Designing a minibinder against an ArsR family regulator

The target is an ArsR family transcriptional regulator from Sebaldella. Its binding site is a mostly helical surface that brings together residues from both ends of the chain.

Target sequence: MISKILKCIAQEDVLRILNLINCKKTISEDELNEVLNMPSFEIHKHIKELINLEVIIDREIDRKEVYFFNSAFVKKFKFFEVLMNELENENLYVLDMRNLRK

Starting minibinder, 93 residues: SSYKYIDALIAAAMALAKRKKSSKSLERIISLLAKIIDEIDDEDDFDELARVLASGDKAALRKFAKSMEKKYGPGLGKIFDKLIKVLFDDDDD

The site combines a hydrophobic patch, including the target's Ile2, Leu6, Ala10, Leu15, Phe79 and Leu83, with charged residues such as Lys7, Glu12, Lys76 and Glu90. The binder meets it mainly through helices 1 and 2. All structures and binding effects here are computed, not measured, and may be mistaken. Each trial mutates the incumbent, the best design so far, and is compared with it.

Trial 1 makes Ile6Val and Glu27Ile, and predicted affinity rises. On helix 1, Val6 keeps the old contacts with target Ile2 and Phe79. On helix 2, Glu27 lies against target Ala10, Glu12 and Leu15 and hydrogen bonds to Tyr93. Isoleucine gives up that bond but keeps the packing and removes a negative charge beside Glu12. Relief of repulsion is a plausible cause, although neither mutation is tested alone. Both carry forward.

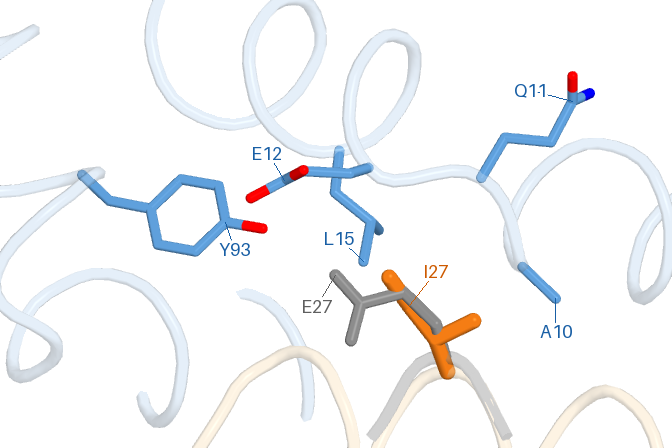
Glu27Ile, with the old side chain in gray, the new one in orange, and target residues including Ala10, Glu12, Leu15 and Tyr93 in blue. Only one of the repeated predictions is pictured each time, with dashes for its possible hydrogen bonds; the text counts only contacts that most of the models share.

Trial 2 combines Ile10Thr, Ile27Asn and Ser31Met, and ranks lower. Thr10, on helix 1, loses target Leu6, while Asn27 hydrogen bonds to the backbone of target Ala10 but lets go of Leu15. Met31, on helix 2, adds packing against target Lys7 and Ala10. Making two hydrophobic positions polar probably costs more than the new contacts return. The incumbent stays.

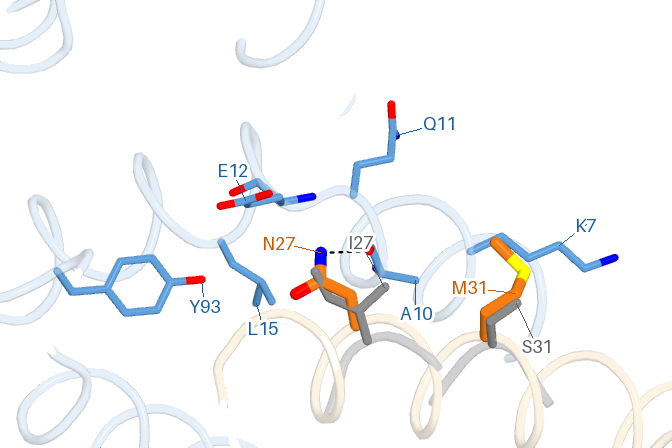
Ile27Asn and Ser31Met near target Lys7, Ala10, Glu12 and Leu15.

Trial 3 introduces Val6Tyr, Ser22Lys and Leu26Thr, and predicted affinity falls sharply. Tyr6 keeps target Ile2 but loses Phe79, perhaps because its ring fits poorly. The binder's loop residue 22 and neighboring Ser23 both lose backbone hydrogen bonds to target Glu90, and Thr26, like the leucine before it, only grazes the target. The blame cannot be divided, and all three mutations are dropped.

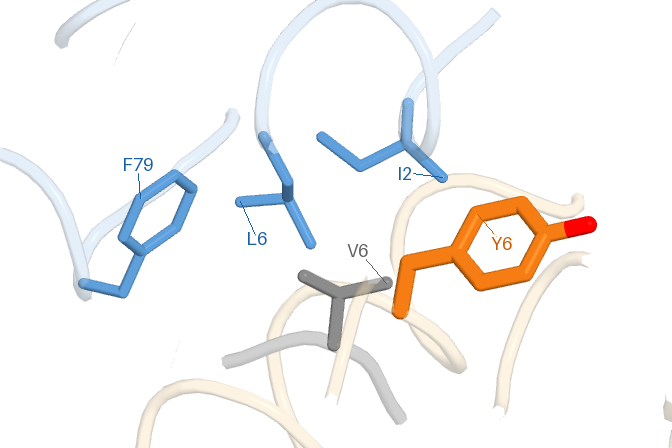
Val6Tyr with target Ile2, Leu6 and Phe79.

Trial 4 tests Ala34Glu alone and scores below the incumbent. Ala34, on helix 2, sits against target Ser3, Leu6 and Lys7. Glutamate adds a hydrogen bond to Ser3 and a salt bridge to Lys7, but binder Asp38 loses its own bridge to that lysine, and binder Val6 leaves target Phe79. The larger side chain seems to displace existing interactions, so alanine stays.

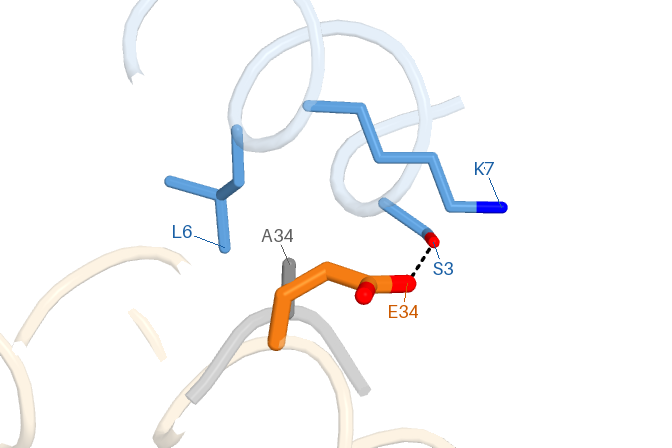
Ala34Glu beside target Ser3, Leu6 and Lys7.

In trial 5, Ile27Asp and Asp38Phe rank far lower and are discarded. The variant cannot be placed reliably on the target, so only the old contacts offer clues. Aspartate would return a negative charge near target Glu12, and phenylalanine could reproduce neither Asp38's hydrogen bond to target Ser3 nor its salt bridge to Lys7.

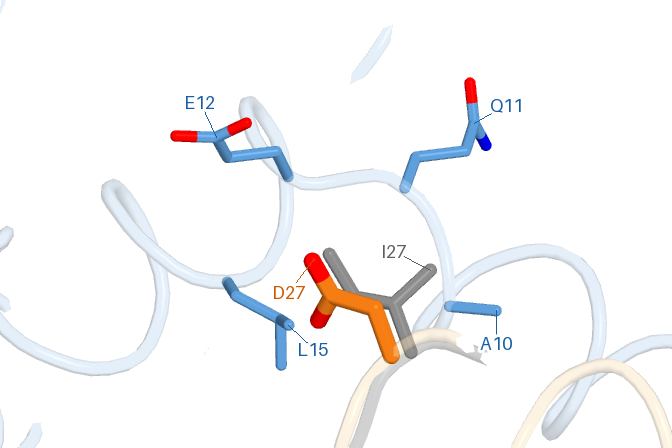
Ile27Asp with target Ala10, Gln11, Glu12 and Leu15.

Trial 6 pairs Ile10Phe with Ile27Leu and is predicted to destabilize the complex. Phe10 keeps target Phe79 and trades Leu6 for Val82 and Leu83. Leu27 retains isoleucine's partners and adds target Gln11. Losing Leu6 may matter, though the pair cannot settle that. Touching more residues need not mean a better fit, and the incumbent holds.

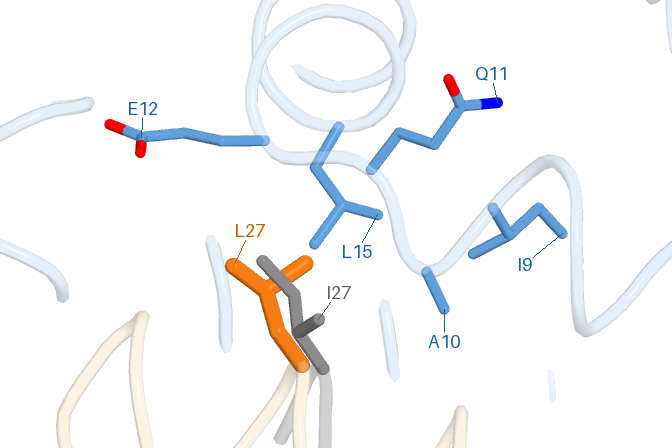
Ile27Leu among target Ile9, Ala10, Gln11, Glu12 and Leu15.

With Ile10Val and Ile37Leu in trial 7, predicted affinity falls. The shorter Val10 reaches target Phe79 but no longer Leu6, while position 37 on helix 2 only brushes the target with either side chain. This suggests that position 10 needs isoleucine's reach, although the mutation is not isolated. Neither change is kept.

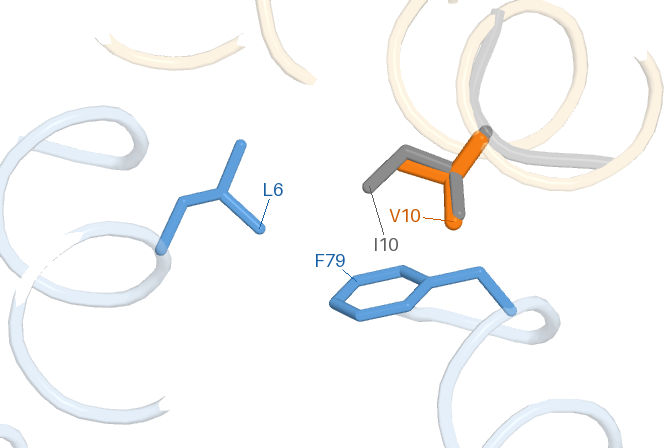
Ile10Val with target Leu6 and Phe79.

Trial 8, Lys18Ala, ranks about level with the incumbent, which remains. In these two designs, neither lysine nor alanine at this helix 1 position holds a lasting contact with the target, which probably explains the indifference. Binder Ser22 loses its backbone hydrogen bond to target Glu90 at no evident cost.

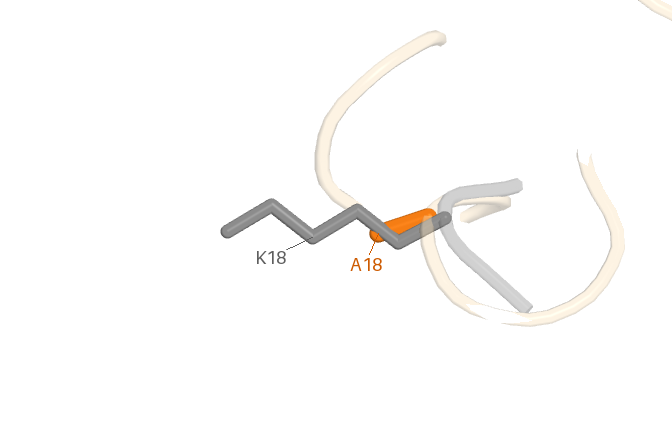
Lys18Ala, with no target residue near enough to draw.

Trial 9 makes Ala34Val and scores far below the incumbent. Valine keeps target Leu6 and Lys7 but loses Ser3, and binder Val6 again parts from target Phe79. Since flexible glutamate does less harm here, size alone is not the explanation. Valine branches next to the backbone and favors helices less than alanine, so it may wedge apart a close fit. Alanine is retained.

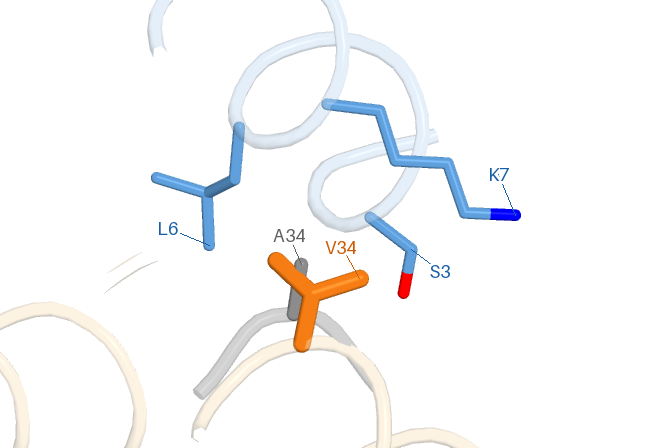
Ala34Val beside target Ser3, Leu6 and Lys7.

Trial 10 joins Ile30Ala to Ala34Glu, and predicted affinity falls steeply. No trustworthy bound arrangement emerges. In the incumbent, Ile30 on helix 2 rests against target Leu6, Ala10 and Leu83, so alanine would likely leave a central hollow, compounding the cost already seen for Glu34. The pair is rejected.

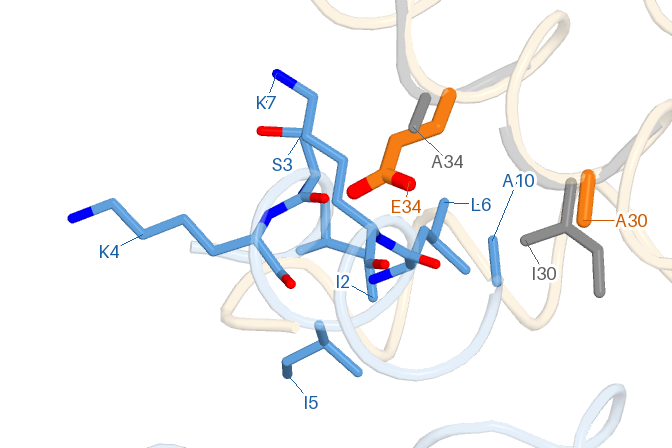
Ile30Ala and Ala34Glu, laid onto the earlier design's pose, near target Ser3, Leu6, Lys7 and Ala10.

In trial 11, Ile30Met leaves predicted affinity essentially unchanged. Methionine preserves the contacts with target Leu6, Ala10 and Leu83 and extends to Ile9. The pocket apparently accepts either hydrophobic shape, with the extra packing perhaps offset by the cost of ordering a flexible chain. The incumbent keeps isoleucine.

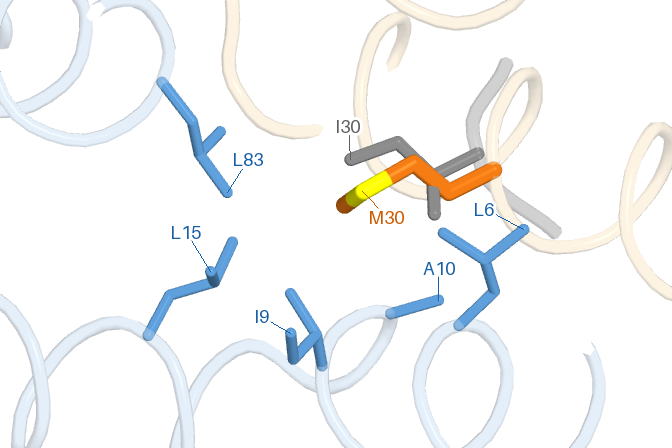
Ile30Met among target Leu6, Ile9, Ala10, Leu15 and Leu83.

Trial 12 brings Tyr3Trp, Asp7Pro and Ile27Phe, and ranks much lower, with no dependable model of the complex. In the incumbent, Asp7 on helix 1 hydrogen bonds to the backbone of target Lys78 and Phe79. Proline cannot make those bonds and tends to disrupt helices, but either enlarged side chain could also be responsible. None carries forward.

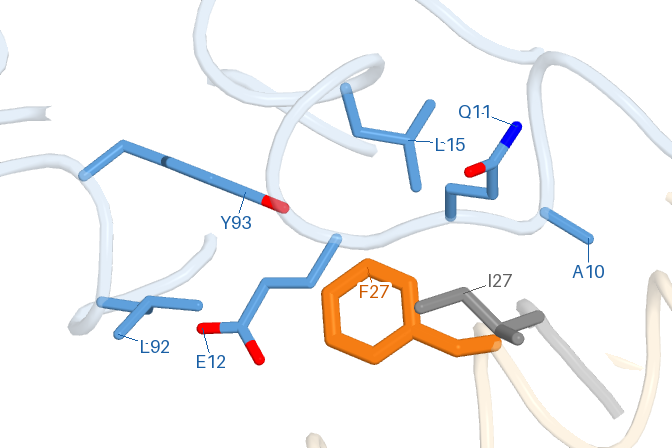
Ile27Phe with target Ala10, Glu12, Leu15, Leu92 and Tyr93.

Trial 13, with Ser22Arg, Ile30Met and Asp38Thr, scores about the same as the incumbent and does not replace it. Met30 adds target Ile9 and Leu15, Arg22 has no stable partner, and Thr38 gives up the polar bonds to target Ser3 and Lys7. Gains and losses may cancel, or these exposed bonds may contribute little.

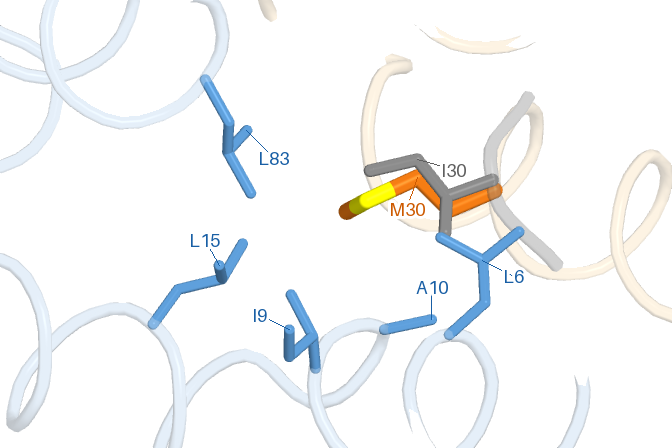
Ile30Met with target Leu6, Ile9, Ala10, Leu15 and Leu83.

In trial 14, Asp7Trp and Ile10Ala are predicted to destabilize the complex severely, and both are dropped. The binder's placement is too uncertain to read new contacts. Tryptophan would remove the carboxylate that bonds to the target backbone, and alanine would withdraw packing from target Leu6 and Phe79, so helix 1 plausibly loses neighboring anchors together.

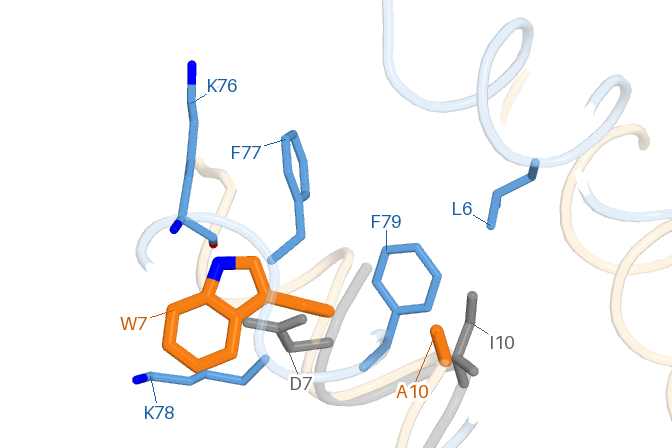
Asp7Trp and Ile10Ala near target Leu6, Phe77, Lys78 and Phe79.

Trial 15 introduces Tyr3Glu and Ser31Ala, and ranks higher. Tyr3, early in helix 1, leans on target Ile2, Lys76 and Phe77. Glutamate still touches Ile2 and Phe77 and forms a salt bridge with Lys76. Ala31, like serine, only skims target Ala10, but may steady helix 2. Either effect could help, and both mutations enter the incumbent.

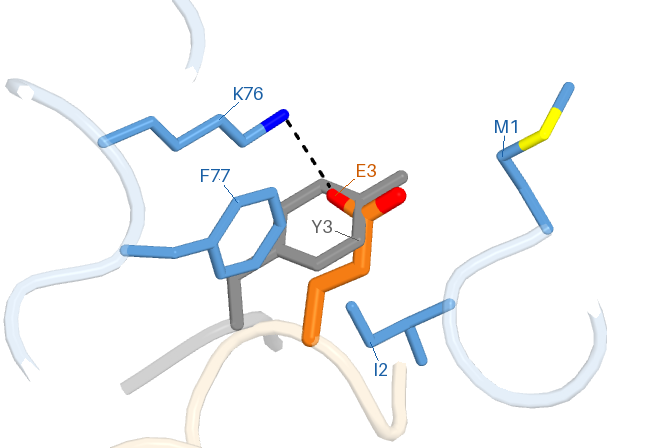
Tyr3Glu near target Met1, Ile2, Lys76 and Phe77.

Trial 16 makes Val6Ile, Lys21Asp and Ile27Leu, and predicted affinity falls. Positions 6 and 27 keep their partners. In the loop, Asp21 loses lysine's slight contact with target Glu90, and binder Ser23 loses its backbone bond to Glu90 and its packing against target Tyr93. An acid near Glu90 may push the loop away, or leucine may fit position 27 less well. The incumbent stands.

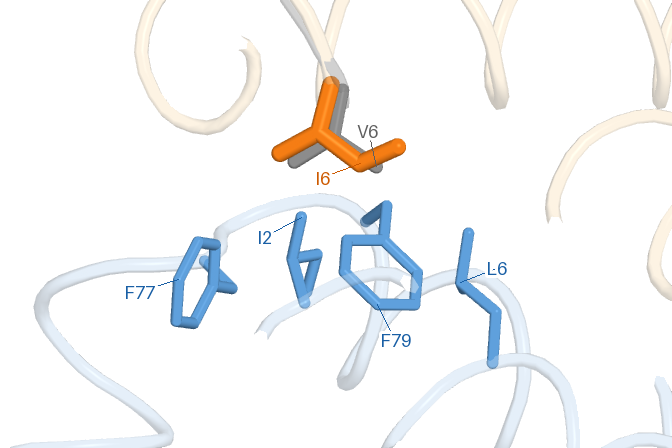
Val6Ile with target Ile2, Leu6, Phe77 and Phe79.

Trial 17 combines Glu3Trp, Ile30Met and Asp38Thr, and scores far below the incumbent. The salt bridges to target Lys76 and Lys7 both disappear, and Met30 gains target Ile9 but loses Leu6. Because the latter two mutations are tolerated in trial 13, suspicion falls on Trp3, though the backgrounds differ. All are discarded.

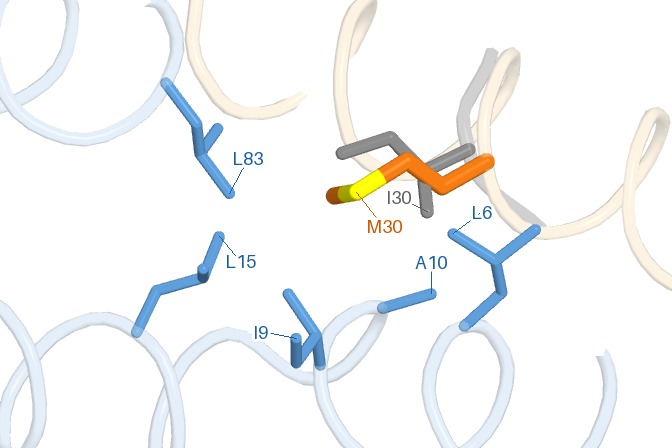
Ile30Met near target Leu6, Ile9, Ala10, Leu15 and Leu83.

Trial 18, Met14Phe alone, is predicted to stabilize the complex and becomes the incumbent. On helix 1, methionine touches target Val82, Leu83 and Glu86, whereas phenylalanine touches only Leu83. The contacts therefore do not explain the gain. A rigid ring may suit this hydrophobic surface, but that is conjecture.

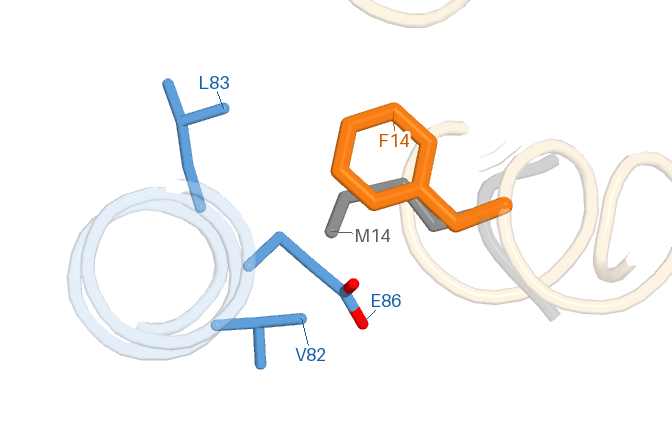
Met14Phe beside target Val82, Leu83 and Glu86.

Trial 19 makes Val6Ile, Ala11Val and Ile30Met, and scores above the incumbent. On helix 1, Val11 reaches target Lys78 and Phe79, where alanine has no regular contact. Met30 adds target Ile9 and Leu15, and binder Phe14 now also meets target Phe79 and Val82. Ile6 retains only target Ile2. Broader central packing may account for the gain, but no single mutation can claim it, and Ile30Met alone is neutral in trial 11. All three are kept.

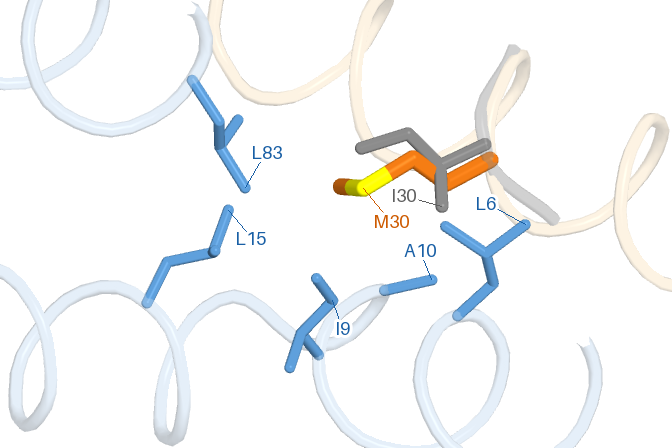
Ile30Met alongside target Leu6, Ile9, Ala10, Leu15 and Leu83.

This design is the best overall, ranking far higher than the start, with a confidently predicted interface. Its net mutations are Tyr3Glu, Ala11Val, Met14Phe, Glu27Ile, Ile30Met and Ser31Ala, since position 6 has returned to isoleucine.

Final sequence: SSEKYIDALIVAAFALAKRKKSSKSLIRIMALLAKIIDEIDDEDDFDELARVLASGDKAALRKFAKSMEKKYGPGLGKIFDKLIKVLFDDDDD

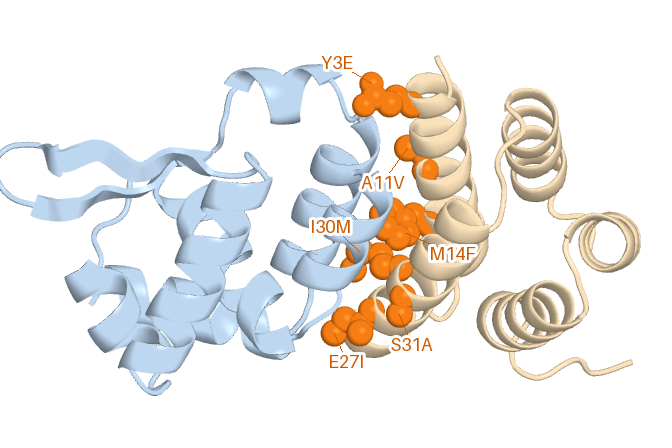
The final complex, with the target in pale blue, the binder in pale orange, and side chains that differ from the start as orange spheres.

The predictions favor a binder that covers the target's hydrophobic patch from two helices. Helix 1 supplies Ile10 against target Leu6 and Phe79, supported by Val11, Phe14 and valine or isoleucine at position 6. Helix 2 supplies Ile27 against target Ala10 and Leu15, isoleucine or methionine at position 30, and a small Ala34 where the chains approach closely.

Around this core, the favored designs place acids where the target offers partners: Glu3 by target Lys76, Asp7 at the backbone of target Lys78 and Phe79, and Asp38 by target Ser3 and Lys7, although Asp38 is replaceable in one combination. Binder Ser23 adds hydrogen bonds to target Glu90 and Tyr93.

The clearest thing to avoid is enlarging binder position 34. Evidence from combined mutations also weighs against acidic or polar residues at 27, smaller side chains at 10 or 30, tryptophan at 3, aromatic rings at 6, 10 or 27, and replacing Asp7. Against this target, the predictions favor fit and well-placed charge over simply adding contacts.